# Designing a minibinder against the killer suppression protein HigA

Our target is the bacterial killer suppression protein HigA: MDILYADRDLEDLCTDERRAKRELGPKGFKKLRARLADLEAAARVTDLVAGRPHPLKADRGGQFALDLDGACRLVFRSAVQPPPAALAGGIAWNQVTSIEIVYLGDYHD

Our starting minibinder is: QRFIRRIRRLFRRAGRFTRRRSRRMQLASRLSRRQQEAFFRRLEQAFDDDDEDGEETLEAIFEMIERILSQ

Co-folded model of the target and the binder:
């Protein structure tokens, strides 16, 4: 699917190998590369398998996370706003076919 | 076809056997060209990573292919 980035610095962090290795370490870099390859290949968000794919709640409601190394996560949202709505409520992630990466880093909840 | 031959060569180079070689690899040929290239890169990376469960990683990759094609 298409991958957008919320800002240039985040795009540089995700796409510059030297920077990613330096800031995330070798394990974190390997995971990041794997997650980005999966996102590129997937047709929709619900195709994702690796990295414990799950929607976020509360202050990051409407966002979706993939695990990297340790507590580090890659966080994105639907590139189309407002996102597709599910009949049962919330976001129809199976209809999200383009995403915007909004955060990469260590966080809790 | 040519994509399947590339995958088989990659498995041989890595010294690995595909337990679901015929069916799952044939399904992969139904992907778009863009998706095939992304999955080939994903497989190359998985074989380069020595510190993970390679079988679990391969299973996740093929499961994603099946999800893509089931919708």
């Amino acid at each position: 699917m298409d991958i957008l980035y919320a800002d240039r610095d985040l795009e540089d962090l995700c796409t510059d190998e030297r920077r990613a290795k330096r800031e995330l370490g070798p394990k974190g870099f390997k995971k990041l590369r794997a997650r980005l390859a999966d996102l590129e290949a997937a047709a929709r968000v619900t195709d994702l398998v690796a990295g414990r794919p799950h929607p976020l709640k509360a202050d990051r409601g409407g966002q979706f996370a993939l695990d990297l190394d340790g507590a580090c996560r890659l966080v994105f949202r639907s590139a189309v706003q407002p996102p597709p709505a599910a009949l049962a409520g919330g976001i129809a992630w199976n209809q999200v076919t383009s995403i915007e990466i909004v955060y990469l880093g260590d966080y809790h909840d | 076809q040519r994509f399947i031959r590339r995958i088989r060569r990659l498995f041989r180079r890595a010294g690995r056997f595909t337990r679901r070689r015929s069916r799952r690899m044939q399904l992969a040929s139904r992907l778009s060209r863009r998706q095939q290239e992304a999955f080939f890169r994903r497989l190359e990376q998985a074989f380069d990573d020595d510190d993970e469960d390679g079988e679990e990683t391969l299973e996740a990759i093929f499961e994603m292919i099946e999800r893509i094609l089931s919708q």

Every structure and effect we discuss is a computed prediction about the binding interface, not a measurement.

## Helix 3 and the arginines at 42 and 67

We begin with Gln45Ile, in the binder's helix 3, and this mutant is predicted to bind better. The glutamine rests against the target's Arg33, while isoleucine also reaches Lys30 and Ala34. Lysine and arginine have long hydrocarbon stems, so this charged patch can plausibly welcome a nonpolar partner. The binder's Gln35 also comes against the target's Ala41. This mutant becomes the template, the design we build on and compare with.

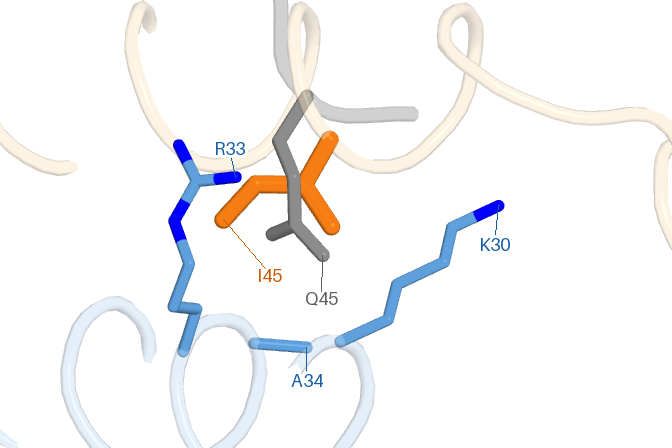
Gln45Ile beside the target's Lys30, Arg33 and Ala34, with the old side chain in gray, the new one in orange and target residues in blue. The close-ups each come from a single predicted structure, whose polar contacts are dashed; the text follows the consensus of the predictions, so the two can differ.

Next we pair Arg42Lys in helix 3 with Arg67Glu in helix 4, and predicted binding is far worse. In the template, Arg42 lies over the target's Ala34 and Ala37 and forms a salt bridge with Asp38, despite the like charge of Arg35 nearby. Arg67 rests on the target's Asp47 and Val49 and hydrogen bonds to the backbone of Thr46 and Leu48. The mutant cannot be placed reliably, so we cannot see which contacts give way.

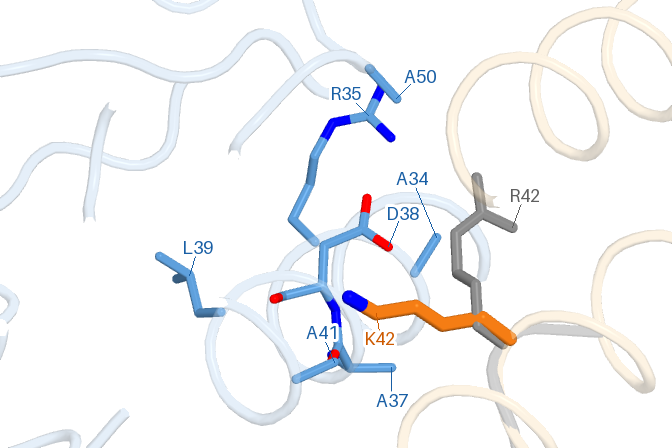
Arg42Lys overlaid on the template's pose, near the target's Ala34, Arg35, Ala37 and Asp38.

Arg42Asp with Arg67Gly is predicted to be severely damaging, again without a trustworthy pose. Aspartate would presumably repel the target's Asp38, and glycine removes the side chain at 67 while loosening the helix. Either could be responsible.

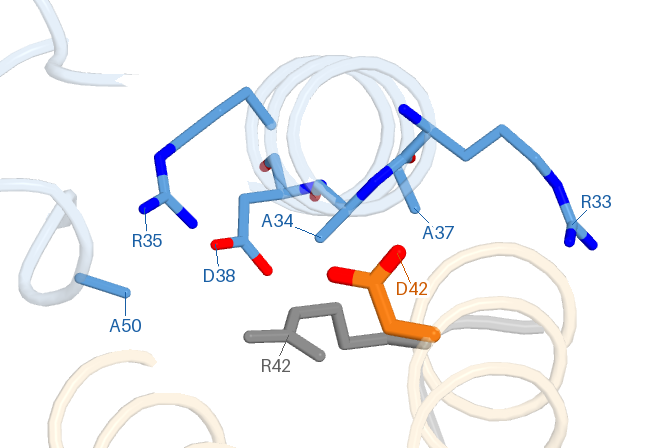
Arg42Asp overlaid on the template's pose, near the target's Ala34, Arg35 and Asp38.

What about Arg67Glu alone? It is predicted to bind far worse. The backbone hydrogen bonds and the Val49 contact disappear, and a negative charge now sits against the target's Asp47. The binder's Ala60, Met64 and Ile68 lose contacts too, which a new salt bridge from its Asp53 to the target's Lys31 does not offset. This change could by itself account for the earlier result with Arg42Lys.

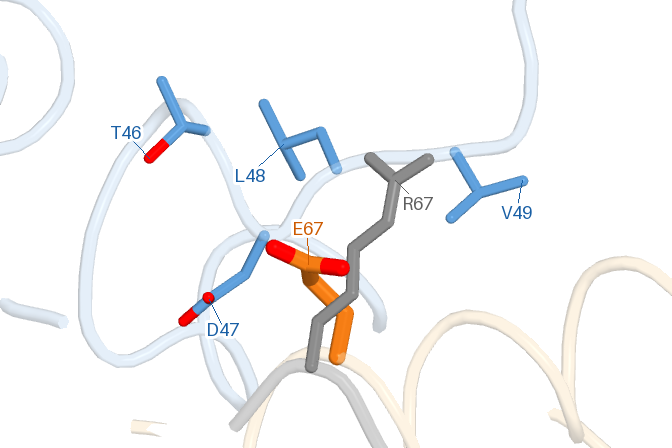
Arg67Glu beside the target's Thr46, Asp47, Leu48 and Val49.

## Helix 4 and the binder's C-terminus

Now we combine Glu63Ile and Met64Leu in helix 4, and the pair is predicted to be advantageous. Ile63 meets the target's Val49 as glutamate did, but offers it a fully nonpolar partner. Leu64 keeps methionine's contacts with the target's Asp38 and Asp47 and adds Ala42. The binder's Ile68 gains the target's Ala41, while Arg67 gives up its bond to Thr46. Closer hydrophobic packing is a likely explanation, though we cannot divide the credit. Both changes enter the template.

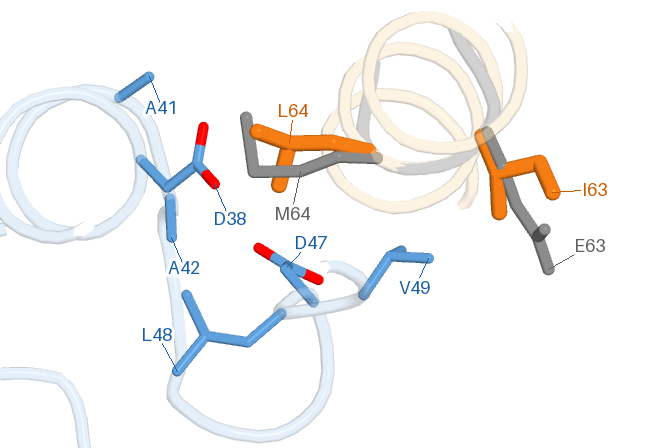
Met64Leu and Glu63Ile with the target's Asp38, Ala42, Asp47 and Val49.

With Arg67Lys and Ile68Leu, the prediction is much worse binding. Lysine stays against the target's Asp47, but leaves Val49 and bonds to the backbone of Thr46 instead of Leu48. Leucine keeps the target's Ala42 and trades Ala41 and Asp47 for Ala43. The binder's Gln71 gains hydrogen bonds to the target's Arg44 and Asp47, without making up the loss. Even conservative changes appear to disturb this region.

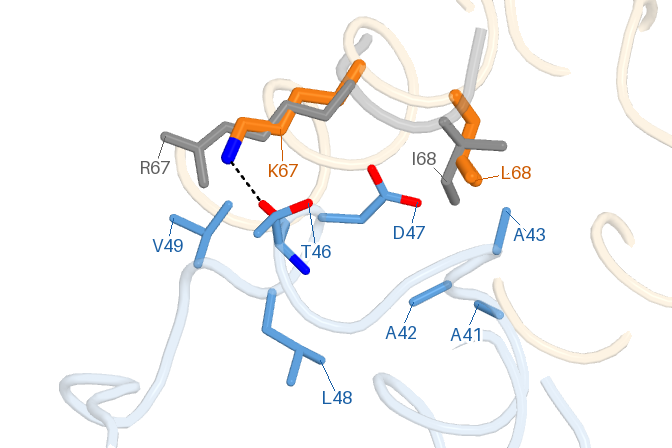
Ile68Leu and Arg67Lys along the target's Ala41 to Ala43 and Thr46 to Val49.

Gln71Asn, in the binder's terminal loop, is predicted to be tolerated, with binding about the same. The shorter amide still leans on the target's Arg44. We keep the template as it is.

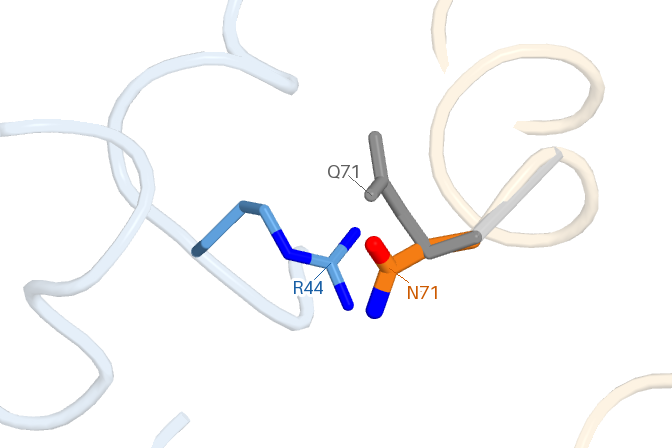
Gln71Asn next to the target's Arg44.

Arg67Phe is predicted to do serious damage, and its position on the target is uncertain. A ring could in principle cover the target's Val49, but it offers no side-chain hydrogen bond to Leu48 and no positive charge beside Asp47.

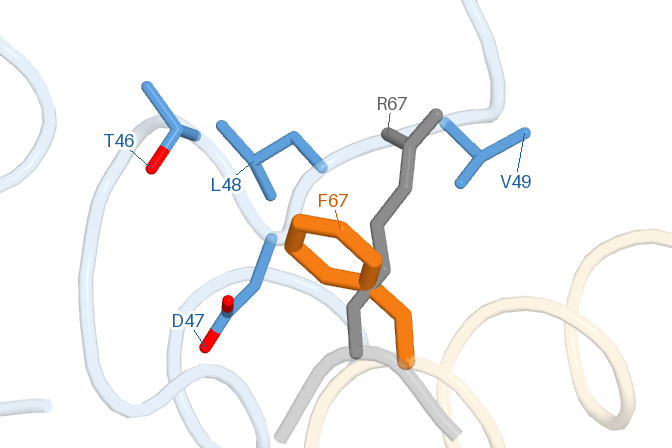
Arg67Phe with the target's Thr46, Asp47, Leu48 and Val49.

Ala60His, earlier in helix 4, makes essentially no predicted difference. Both side chains touch the target's Val49, so there seems to be room for a ring but no reward for it. Alanine stays.

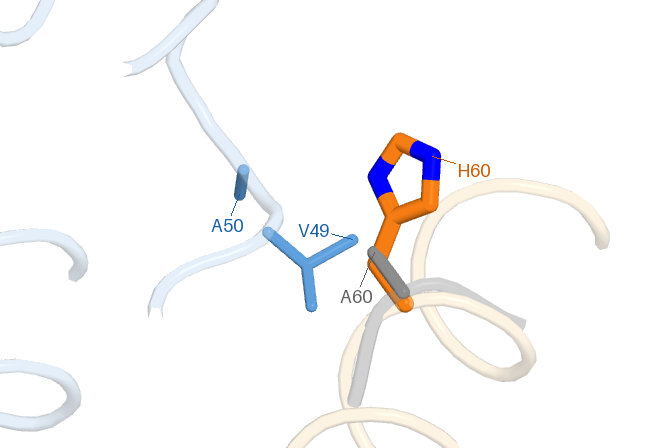
Ala60His beside the target's Val49 and Ala50.

## Across both interface helices

The mutant carrying Gln35Phe and Arg67His is predicted to bind much worse, and yields no dependable pose. In the template, Gln35 of helix 3 touches the target's Ala41 and hydrogen bonds to its backbone, a bond phenylalanine's side chain cannot make. Histidine is shorter than arginine and mostly neutral, so it may fail to reach the target's Leu48. We cannot separate the two effects.

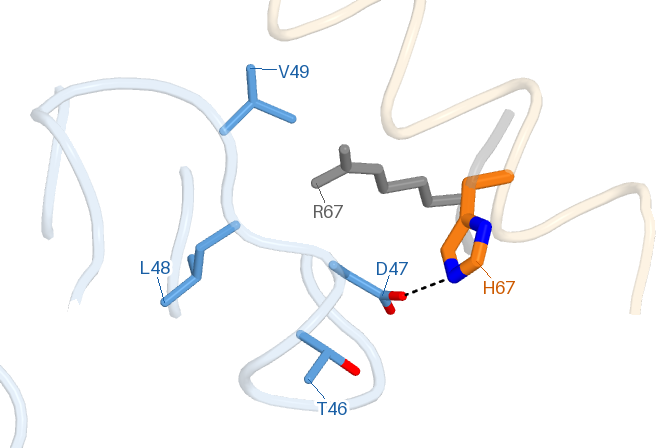
Arg67His near the target's Thr46, Asp47, Leu48 and Val49.

Ala38Leu in helix 3, together with Arg67Lys, is predicted to bind worse. Leucine touches the same target residues as alanine, Glu40 and Ala41, while lysine again abandons Leu48 and Val49 and bonds to Thr46. The binder's Gln35 and Ile68 lose the target's Ala41, and Ile45 loses Lys30. Extra bulk may hold the helices away, though lysine could be the cause.

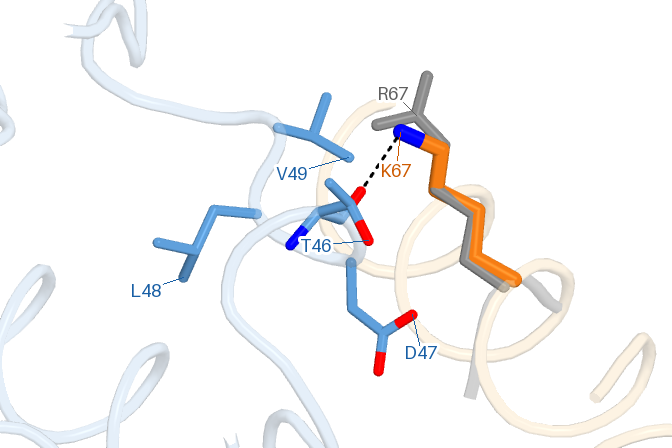
Arg67Lys against the target's Thr46 to Val49.

Within helix 3, Arg42Asn and Ile45Arg bring a large predicted loss in binding. Asparagine replaces the salt bridge to the target's Asp38 with a hydrogen bond and no longer covers Ala34 and Ala37. Arg45 touches only the target's Arg33, setting positive against positive. The binder's Ile68 also slips off Ala41. Lost packing and poorer charge matching probably both contribute.

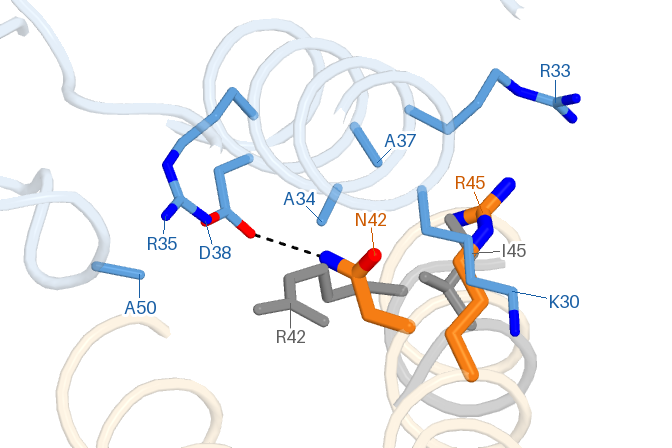
Arg42Asn and Ile45Arg facing the target's Lys30, Arg33, Ala34, Ala37 and Asp38.

Ile68Trp with Gln71Glu is predicted to be highly damaging, and the binder has no reliable placement. Tryptophan may be too large for the space by the target's Ala41, Ala42 and Asp47. Glutamate might pair with the target's Arg44, but Asp47 is nearby too, so its part is unclear.

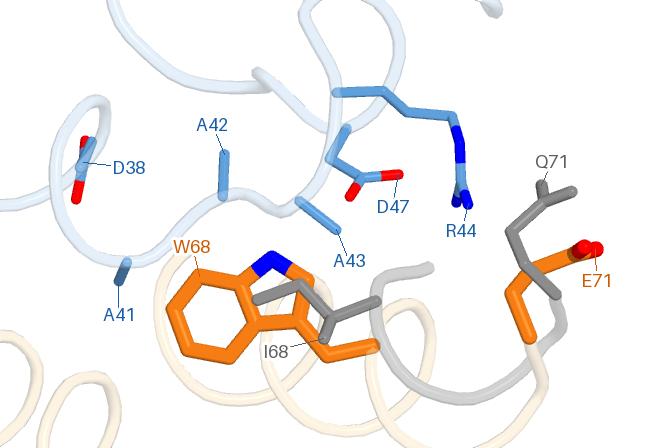
Ile68Trp and Gln71Glu near the target's Ala41, Ala42, Arg44 and Asp47.

## The binder's loops

Arg21Tyr and Asp48Glu, both in loops, give a mutant predicted to bind better. Position 21 has no lasting target contact before or after. Glu48, like the aspartate, forms a salt bridge with the target's Arg33 and hydrogen bonds through its own backbone to Lys30. The contacts do not explain the gain, and neither change can claim it alone. We carry both into the template.

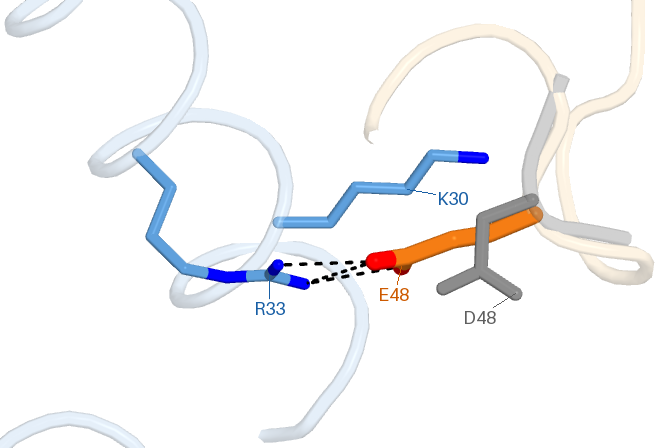
Asp48Glu with the target's Lys30 and Arg33.

On this template, Gln71Asn is again predicted to be neutral. Here glutamine hydrogen bonds to the target's Arg44, whereas asparagine only touches it, suggesting that this bond is worth little. We retain glutamine.

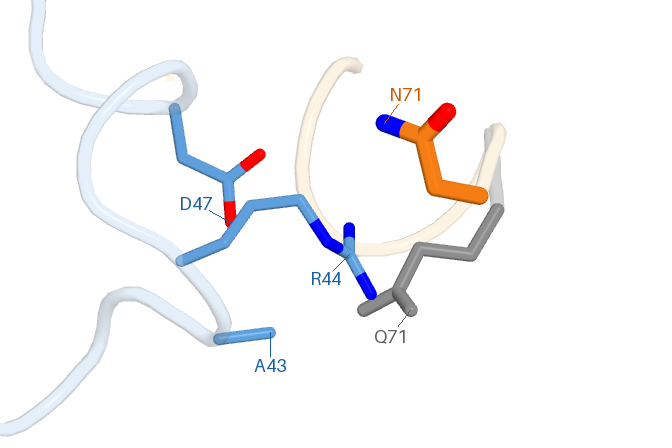
Gln71Asn near the target's Ala43, Arg44 and Asp47.

The loop change Asp53Glu, combined with Ala60His, leaves predicted binding about level. Glutamate reaches the target's Lys31 for a salt bridge that aspartate lacks here, and histidine keeps the Val49 contact. Water may compete for such a bridge, limiting its value. Neither change is kept.

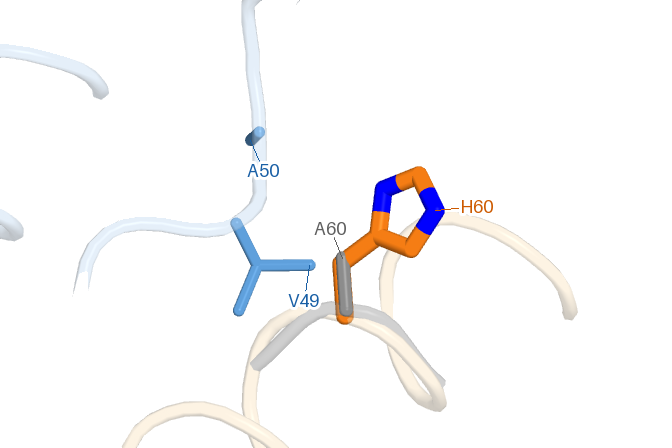
Ala60His next to the target's Val49 and Ala50.

## Around the target's Ala41 and Val49

Gln35Glu with Leu64Phe is predicted to bind far worse. Glutamate cannot normally donate glutamine's hydrogen bond to the target's Ala41 backbone, and it loses steady contact altogether. Phenylalanine adds the target's Ala41 and Val49 to leucine's contacts, and Arg67 regains Thr46. However, the binder's Ala38, Arg42 and Ala60 lose the target's Glu40, Ala37 and Val49, respectively. The ring may gain its contacts by displacing its neighbors, although the lost hydrogen bond could matter as much.

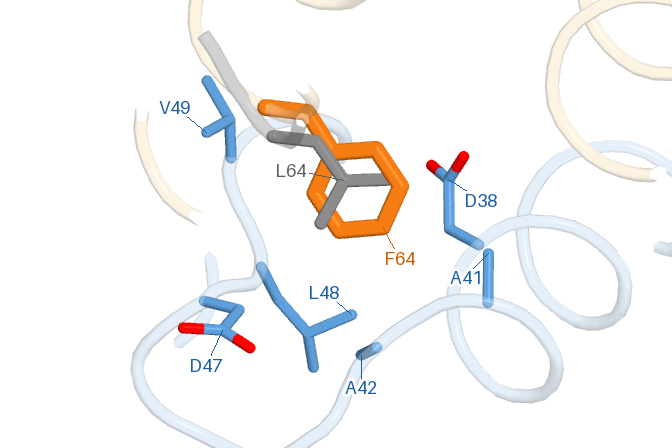
Leu64Phe among the target's Asp38, Ala41, Ala42, Asp47 and Val49.

By itself, Ile68Leu is predicted to be damaging. Leucine holds on to the target's Ala41 and Ala42 but exchanges Asp47 for Ala43, and the binder's Arg67 picks up the Thr46 bond again. These side chains are isomers, so the preference probably comes from shape.

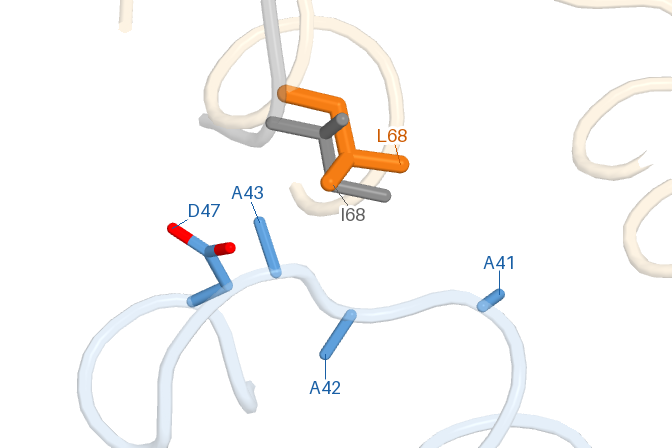
Ile68Leu beside the target's Ala41, Ala42, Ala43 and Asp47.

Ala60His alone on the current template is predicted to be tolerated, with no real gain. Histidine simply takes over alanine's contact with the target's Val49, and the template is unchanged.

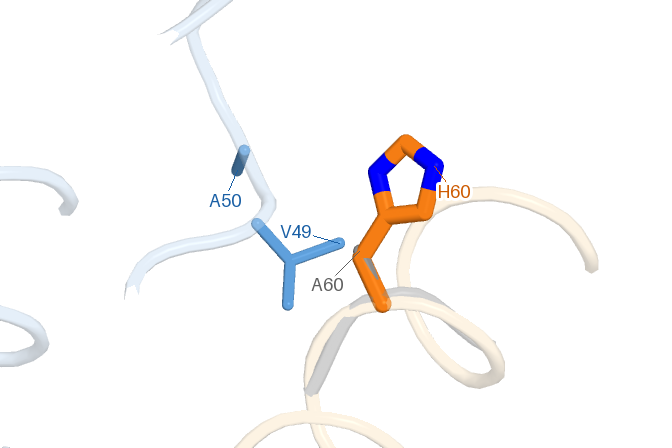
Ala60His with the target's Val49 and Ala50.

## What HigA wants from a binder

Our best design carries Arg21Tyr, Gln45Ile, Asp48Glu, Glu63Ile and Met64Leu. It has a confidently modelled interface and is predicted to bind far better than the starting design.

Its sequence is: QRFIRRIRRLFRRAGRFTRRYSRRMQLASRLSRRQQEAFFRRLEIAFEDDDEDGEETLEAIFILIERILSQ

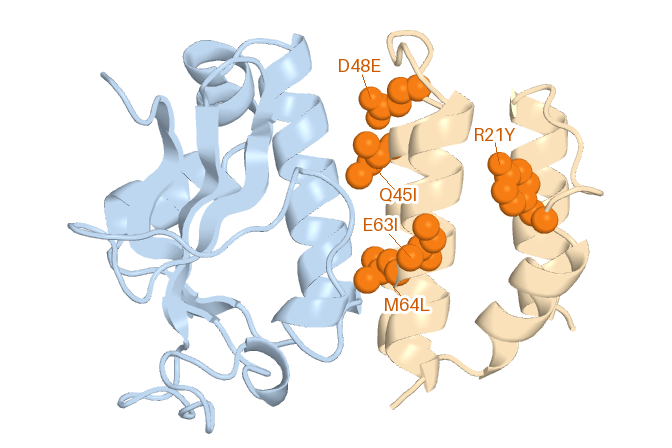
The final complex, with the target in pale blue, the binder in pale orange and side chains that differ from the start as orange spheres.

The predictions favor medium-sized nonpolar side chains on the binder: isoleucine at 45 over the target's Lys30, Arg33 and Ala34, isoleucine at 68 against Ala41, Ala42 and Asp47, and the Ile63 and Leu64 pair spanning Val49, Asp38 and Ala42. They also favor arginine at 67, which lies along the target's Asp47 and Val49 and bonds to the Leu48 backbone. Every mutant replacing it is predicted to bind worse.

Around these, the favored design bridges the binder's Arg34, Arg41 and Arg42 to the target's Asp2, Glu40 and Asp38, and its Glu48 and Asp50 to the target's Arg33 and Lys30. Its Gln35 bonds to the target's Ala41 backbone. None of these residues is changed in isolation, so their individual worth is less certain. Positions 60 and 71 accept the substitutions tried.

The predictions argue against a negative charge or phenylalanine at 67 and against leucine at 68. On evidence from paired changes only, they also discourage arginine at 45 and added bulk at 38, 64 or 68. An extra hydrogen bond or salt bridge does not guarantee a predicted gain, and is unlikely to repay disturbing the fit of the helices.